Side-chain swaps in a nanobody modelled against NESP55

The target is neuroendocrine-specific golgi family protein P55 (NESP55) from Methylobacterium, or possibly one domain of it: MRMFVVTFHKQVSDDTGHERRALQHQVVVPAPSSESAITAGQTLFCEANGLVDWRLRADACDAAEVQEELT

The starting binder is a nanobody, numbered sequentially rather than by an antibody scheme: QVQLQESGGGLVQAGGSLRLSCAASGTISSNSLMGWYRQAPGKERELVASIIFHGYANYADSVKGRFTISRDNAKNTVYLQMNSLKPEDTAVYYCAVYQIASPGSTRARAYWGQGTQVTVSS

This is the structural model for those sequences.
């Protein structure tokens, strides 16, 4: 089973008008593909934040596969 | 650093129950995934159940309805209640924690327990 980091960002503007992406949440999920990981991560994000829709708190959601590292 | 200690494994007849425990020491991030994996002889290690810090659980199809993962935050401990056990559930069960290496990173650190044997006889 592959492991993914799912990351949620929101576009924000600072006082000078510059745009940036603010990290909202990250979660590690097991999934067979990045598409499945995004779906699982969106569900978990909603559960963690008491949301019915992840877009109420974020603008973007990405998944990236993790290589397991020994500790 | 996270150290994991499993307990609760053993020998049980088919149809029986066992409860596994995994006590964690050290700092556990709120974006981490904790879970149970198992590896039977001649098979790859597979995810059995996982739970995020705030209690959302996920299960392998082969154990849905029979196994329940839960978390006791006061004891920093995760449990796996295994009911209606079958010989196919025989494996070494490992506790694991996956934590994001740093904020914004796509790297995660994995911490593993040493494993506990579960044997289900017919």
């Amino acid at each position: 089973m592959r492991m993914f980091v799912v990351t949620f960002h929101k576009q924000v503007s600072d006082d000078t008008g510059h745009e940036r992406r603010a990290l909202q949440h990250q979660v590690v999920v097991p999934a067979p593909s990045s598409e499945s990981a995004i779906t699982a991560g969106q569900t978990l994000f909603c559960e963690a934040n008491g949301l019915v829709d992840w877009r109420l708190r974020a603008d973007a959601c990405d998944a990236a596969e993790v290589q397991e590292e020994l500790t | 650093q996270v150290q994991l200690q499993e307990s609760g494994g053993g020998l049980v007849q088919a149809g029986g129950s066992l409860r596994l425990s995994c006590a964690a020491s050290g700092t556990i991030s709120s974006n981490s995934l904790m879970g149970w994996y198992r590896q039977a002889p001649g098979k790859e290690r597979e995810l059995v159940a996982s739970i995020i810090f705030h209690g959302y659980a996920n299960y392998a199809d082969s154990v849905k309805g029979r196994f329940t993962i839960s978390r006791d935050n006061a004891k920093n401990t995760v449990y796996l209640q295994m009911n209606s056990l079958k010989p196919e559930d025989t494996a070494v069960y490992y506790c694991a924690v996956y934590q994001i290496a740093s904020p914004g990173s796509t790297r995660a650190r994995a911490y593993w327990g040493q494993g506990t044997q579960v044997t289900v006889s017919s």

The target site includes strand residues Met3, Val5, Gln26 to Pro30 and Ala64, helical Ala40 and Leu44, and a loop from Val66 to Leu70. All structures are computer models, and all effects on binding are predicted from them rather than measured. Each variant is compared with its parent, the best design so far.

The first variant has aspartate in place of CDR2 Ser50 and leucine in place of CDR3 Pro103. Predicted binding is reduced. Neither it nor the starting design can be placed reliably on the target, so contacts offer no explanation.

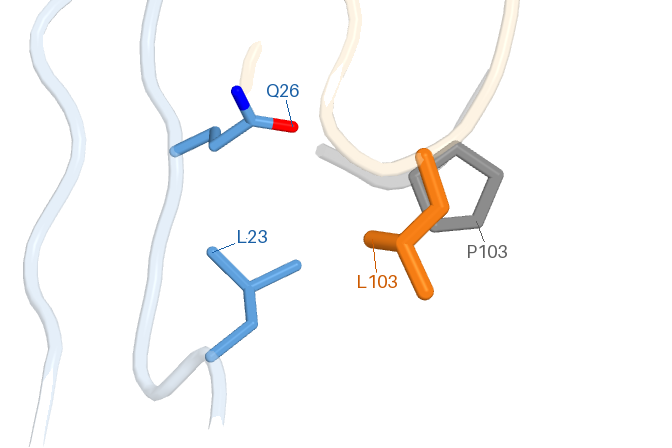
Leucine replaces Pro103 near target Leu23 and Gln26, with the old side chain gray, the new one orange and target residues blue. Each close-up shows one of several predicted models, with close polar atoms joined by dashes; the discussion ignores those that don't recur across predictions.

With isoleucine in place of CDR1 Asn31 and lysine in place of CDR3 Tyr98, predicted binding is essentially unchanged. The pose remains uncertain, so this says little about either position.

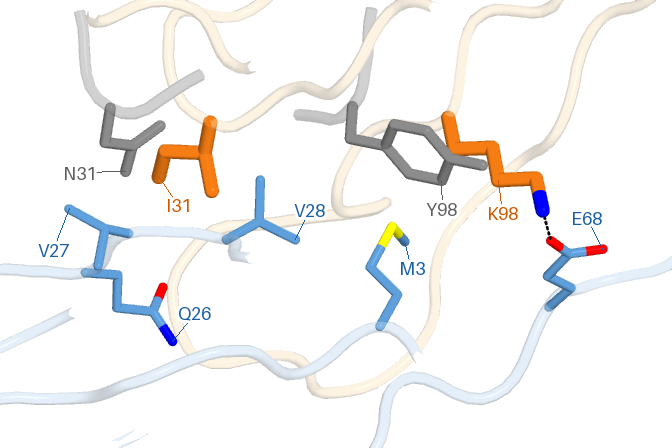
Isoleucine replaces Asn31 and lysine replaces Tyr98, shown with target Met3, Gln26, Val27, Val28 and Glu68.

Glutamate in place of Ala108, in CDR3, scores below the parent. The swap adds a negative charge, but there is no dependable model of its surroundings.

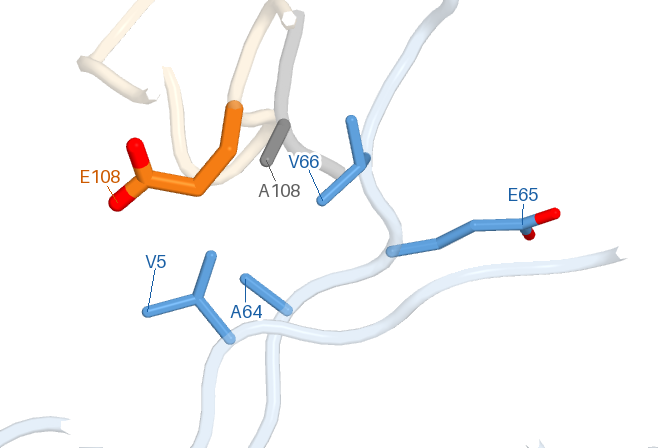
Glutamate replaces Ala108 near target Val5 and Ala64 to Val66, with the old binder overlaid on the new pose.

Lysine in place of CDR3 Arg107 leaves predicted affinity about level. The positive charge is preserved, and the lysine only grazes target Val5. The starting design remains the parent.

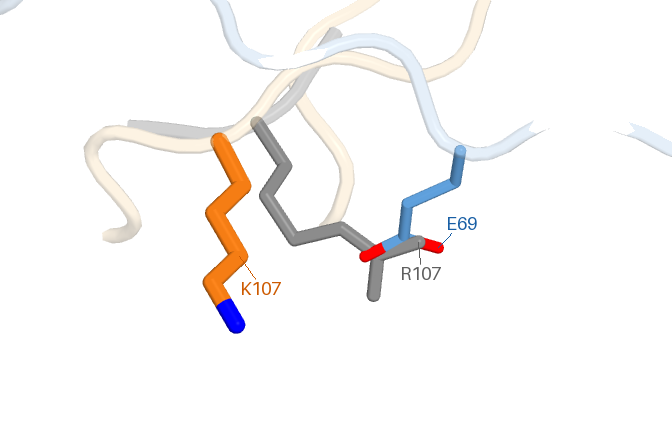
Lysine replaces Arg107, shown with target Glu69.

Lysine in place of Ala108 lowers predicted affinity, again without a trustworthy pose. Both charges fare poorly here, which suggests that the position disfavors long, charged side chains.

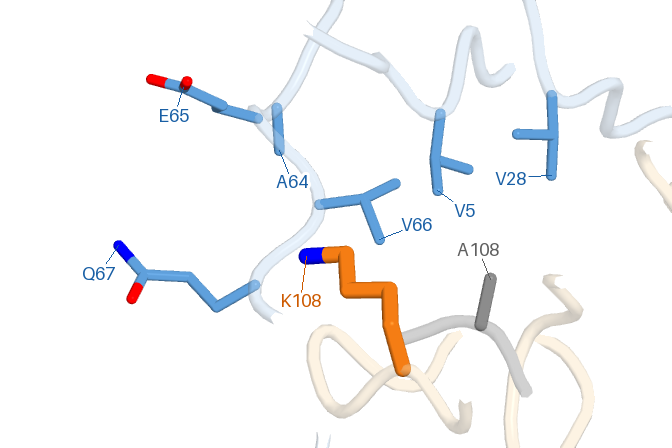
Lysine replaces Ala108, shown with target Val5, Val28 and Ala64 to Gln67.

With valine in place of Ala108, predicted binding is improved. A defined pose emerges, in which Val108 rests against target Val66 and forms a main-chain hydrogen bond with target Leu70. Valine is nonpolar and favors an extended backbone, so it plausibly suits this spot better than alanine or either charged residue. This variant becomes the parent.

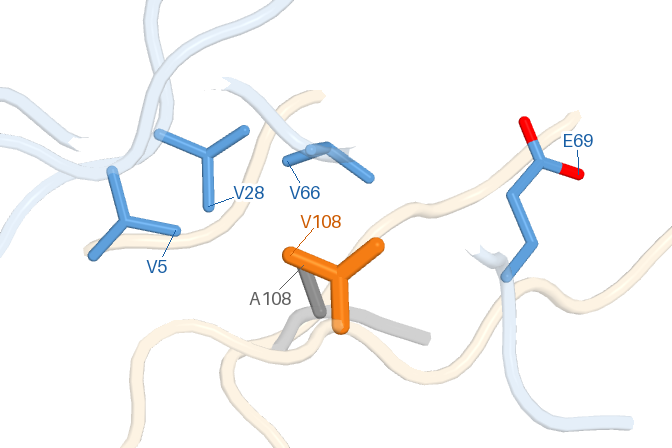
Valine replaces Ala108, shown with target Val5, Val28, Val66 and Glu69.

Serine in place of CDR3 Ala110 scores about level with the new parent. The alanine lies against target Glu69 and pairs with the backbone of Leu70, whereas serine hydrogen-bonds to target Glu68. Binder Arg107 gains contact with target Gln67 and Glu69, and Val108 pairs with the Gln67 backbone. This looks like an exchange of comparable interactions, and alanine stays.

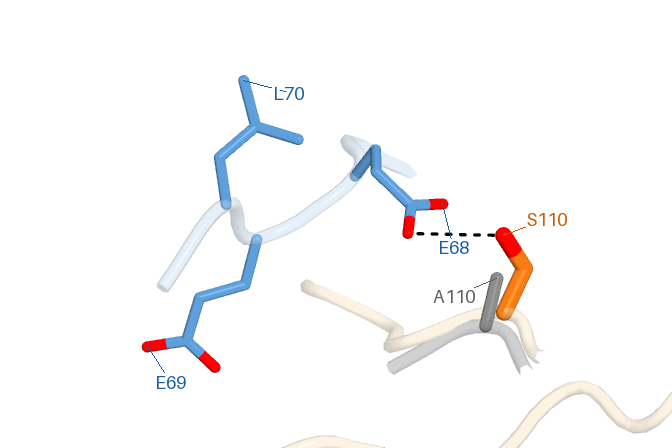
Serine replaces Ala110 beside target Glu68, Glu69 and Leu70.

Aspartate in place of Tyr98 reduces predicted binding. In the parent, the ring contacts target Met3 and Glu69; with aspartate, the pose becomes unreliable. A short carboxylate probably cannot cover the methionine and may be repelled by the acidic loop.

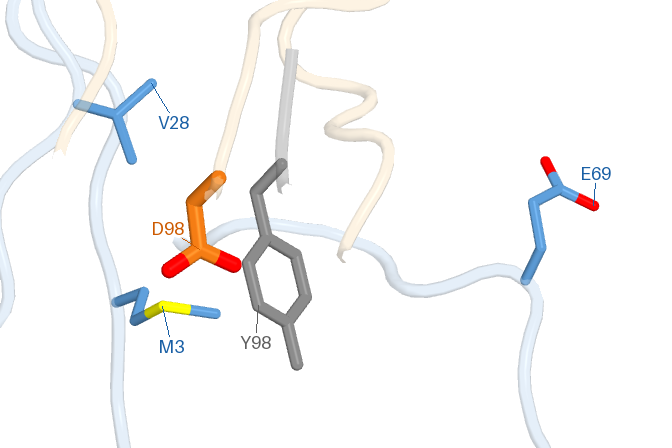
Aspartate replaces Tyr98, shown with target Met3, Val28 and Glu69.

Alanine in place of both CDR2 Tyr56 and CDR3 Ile100 scores far below the parent. Tyr56 meets target Leu44, and Ile100 spans target Val5, Gln26, Val27 and Val28. Without them no clear pose survives. Lost hydrophobic burial is the likely cause, though the two swaps cannot be weighed separately.

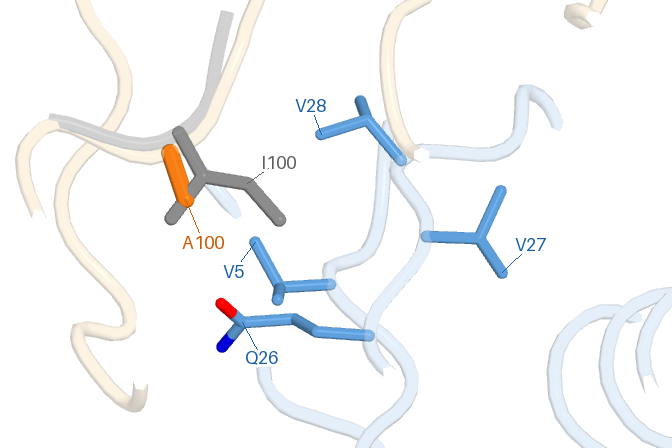
Alanine replaces Ile100, shown with target Val5, Gln26, Val27 and Val28.

Predicted affinity is higher with alanine in place of Ile52, in CDR2. The methyl group keeps the contact that isoleucine makes with target Leu44, and binder His54 now reaches target Ala48. The smaller residue may let CDR2 settle closer to the helix. Ala52 joins Val108 in the parent.

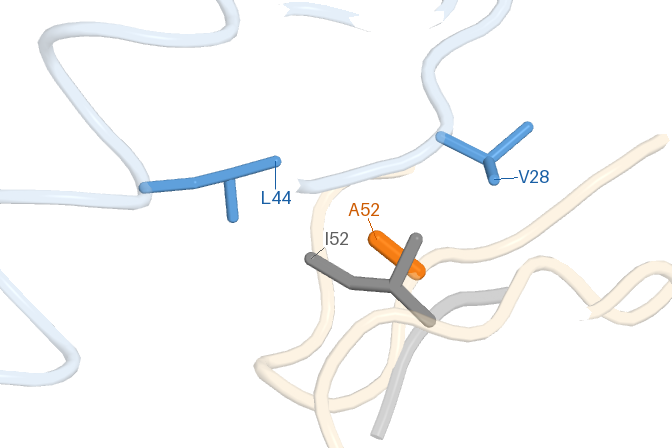
Alanine replaces Ile52, shown with target Val28 and Leu44.

Phenylalanine in place of Ala110 gives lower predicted affinity. Close contact with target Glu69 dwindles to a glancing one, and the main-chain bond to target Leu70 disappears. The ring seems too bulky to sit beside this loop.

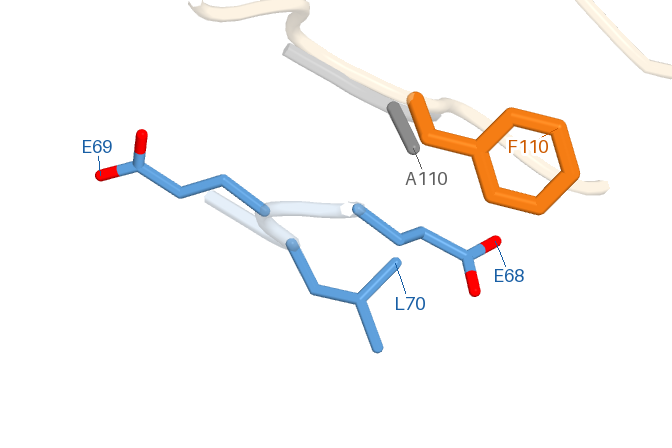
Phenylalanine replaces Ala110 beside target Glu68, Glu69 and Leu70.

With serine in place of Leu33, in CDR1, predicted binding is reduced. Leucine covers target Val28, Val29 and Pro30, while serine reaches only Val28. Binder Ser50 gains contact with Pro30, apparently too little to repay the lost nonpolar surface.

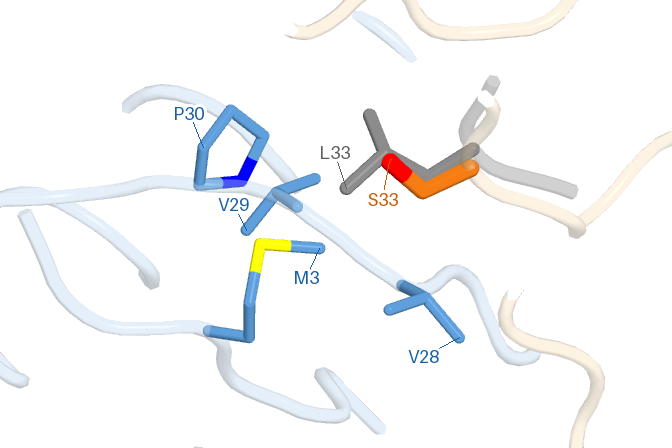
Serine replaces Leu33, shown with target Met3 and Val28 to Pro30.

Serine in place of Leu33 together with alanine in place of Ser50 scores far above the parent. Ser33 now contacts target Met3 and Val28 and hydrogen-bonds to the Val28 backbone. Ala50 nestles against target Met3 and Pro30, where Ser50 only brushes the proline. Framework Leu47 gains contact with target Arg2 and Met3, and binder Tyr56 with Pro30, although His54 leaves target Ala48.

Since Ser33 alone is unfavorable, Ala50 makes the difference in this background, perhaps because removing a hydroxyl lets this face close over nonpolar Met3 and Pro30. Whether Ala50 would help alone is untested. Both swaps pass into the parent.

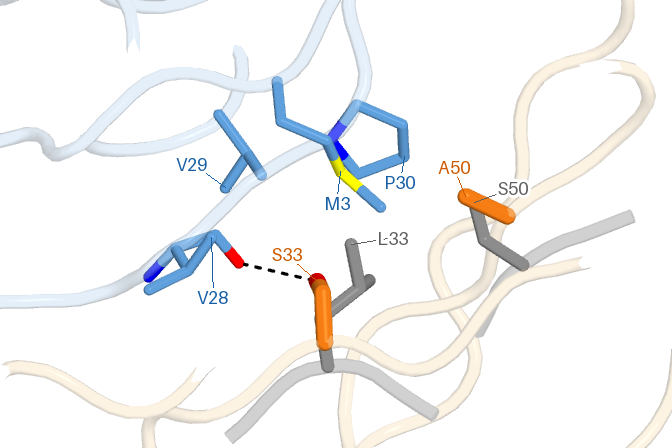
Serine replaces Leu33 and alanine replaces Ser50, shown with target Met3 and Val28 to Pro30.

Leucine in place of Ser33, with valine in place of Ile100, makes predicted affinity much lower. Leucine reaches target Pro30 but cannot supply the hydrogen bond to Val28. The shorter valine keeps target Val5 and Gln26 while losing Val27 and Val28. Binder Leu47 loses target Arg2 and Met3, and Ala50 also loses Met3, though His54 regains Ala48. Either swap, or both, could be loosening the fit.

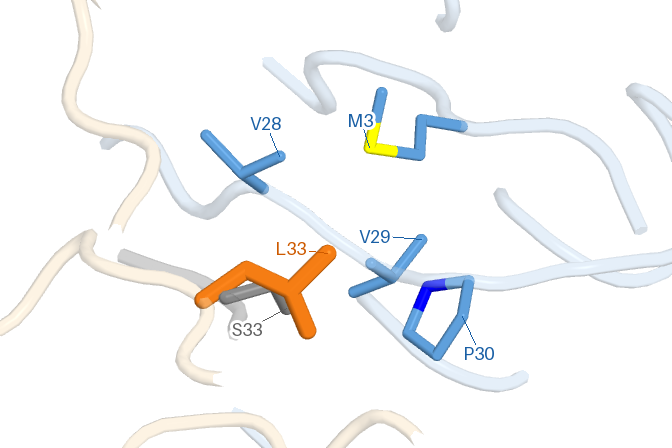
Leucine replaces Ser33, shown with target Met3 and Val28 to Pro30.

Alanine in place of CDR3 Ser102 leaves predicted binding unchanged. Both residues merely skim target Gln26, so the hydroxyl appears to contribute little. The parent keeps its serine.

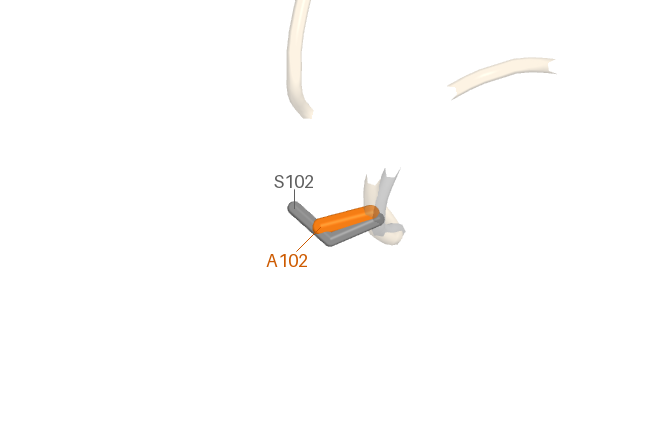
Alanine replaces Ser102, with no target residue near enough to be drawn.

Predicted binding is sharply reduced by leucine in place of Tyr98. In the current parent, tyrosine contacts target Met3 and Val66. Leucine meets Val5, Val28 and Val66, but the nanobody adopts a different pose. Hydrophobicity alone seems insufficient, and the long, flat ring may help set the binder's orientation.

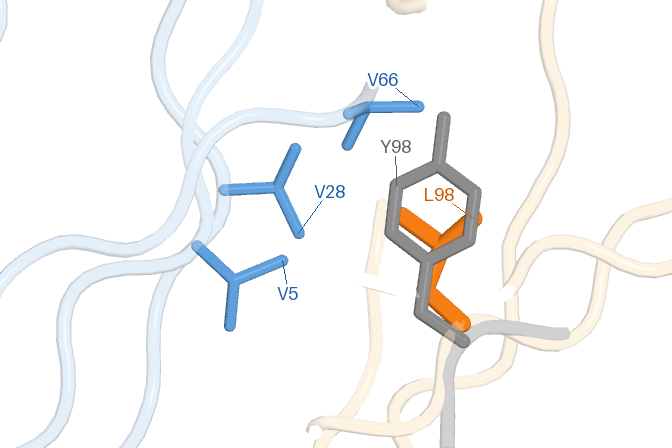
Leucine replaces Tyr98 near target Val5, Val28 and Val66, with the old binder overlaid on the new pose.

Lysine in place of Tyr98, this time as a lone swap, scores below the parent. It forms a salt bridge with target Glu68, which binder Val108 also now touches, but gives up the ring's contacts with Met3 and Val66. Binder Ser33 loses target Met3, and Leu47 loses Arg2. The ion pair probably cannot replace that packing. The earlier neutral result involving Lys98 came with a second swap and with no settled interface to disturb.

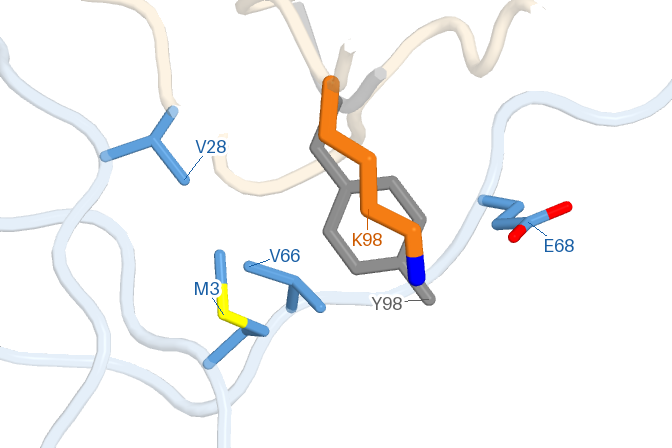
Lysine replaces Tyr98, shown with target Met3, Val28, Val66 and Glu68.

With lysine in place of Ala110, predicted affinity is lower. Like alanine in this parent, it lies against target Glu68, and no salt bridge forms despite the opposite charges. Binder Ser33, Leu47 and Tyr98 lose target Met3, Arg2 and Val66, respectively. As with phenylalanine, size may be the problem.

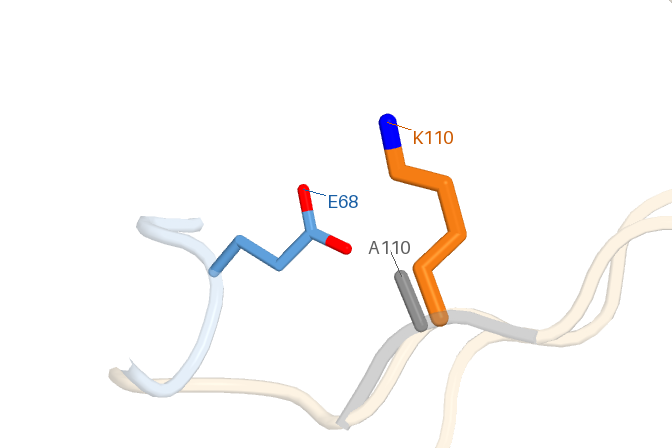
Lysine replaces Ala110 beside target Glu68.

The best design overall carries Ser33, Ala50, Ala52 and Val108. It scores far above the start, with moderate confidence in its modelled interface: QVQLQESGGGLVQAGGSLRLSCAASGTISSNSSMGWYRQAPGKERELVAAIAFHGYANYADSVKGRFTISRDNAKNTVYLQMNSLKPEDTAVYYCAVYQIASPGSTRVRAYWGQGTQVTVSS

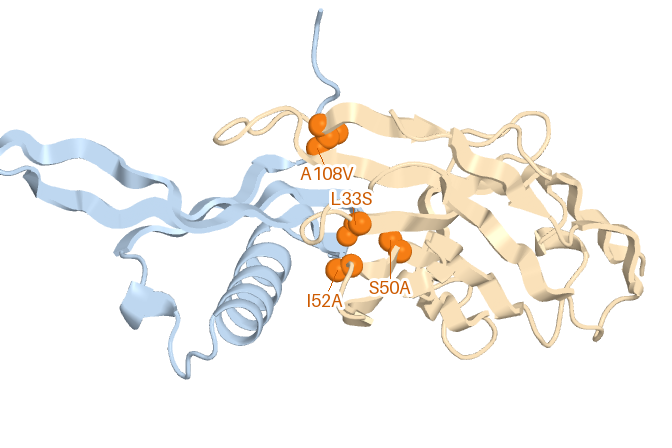
The final complex shows the target in pale blue, the binder in pale orange and the side chains that differ from the start as orange spheres.

Against this target, the predictions favor nonpolar packing supported by hydrogen bonds to its backbone. In CDR3, they favor valine at 108, against target Val66 and paired with the main chain of Gln67 and Glu69, and tyrosine at 98, against Met3 and Val66. Binder Ile100 covers target Val5 and Gln26 to Val28, and Tyr56 covers Pro30, Ala40 and Leu44; both look worth keeping, although neither was changed alone. Binder Asn31 pairs with the target's Val28 backbone, while Arg107 lies along the acidic loop and Arg109 forms a salt bridge with Glu69.

Elsewhere the predictions favor small side chains: alanine at binder position 52, alanine or serine at 110, and serine at 33 provided that alanine occupies 50. They disfavor charge at 108, bulk at 110, and aspartate, leucine or lysine in place of Tyr98. The target's glutamates may seem to invite more positive charge, but none of the added lysines improves predicted binding.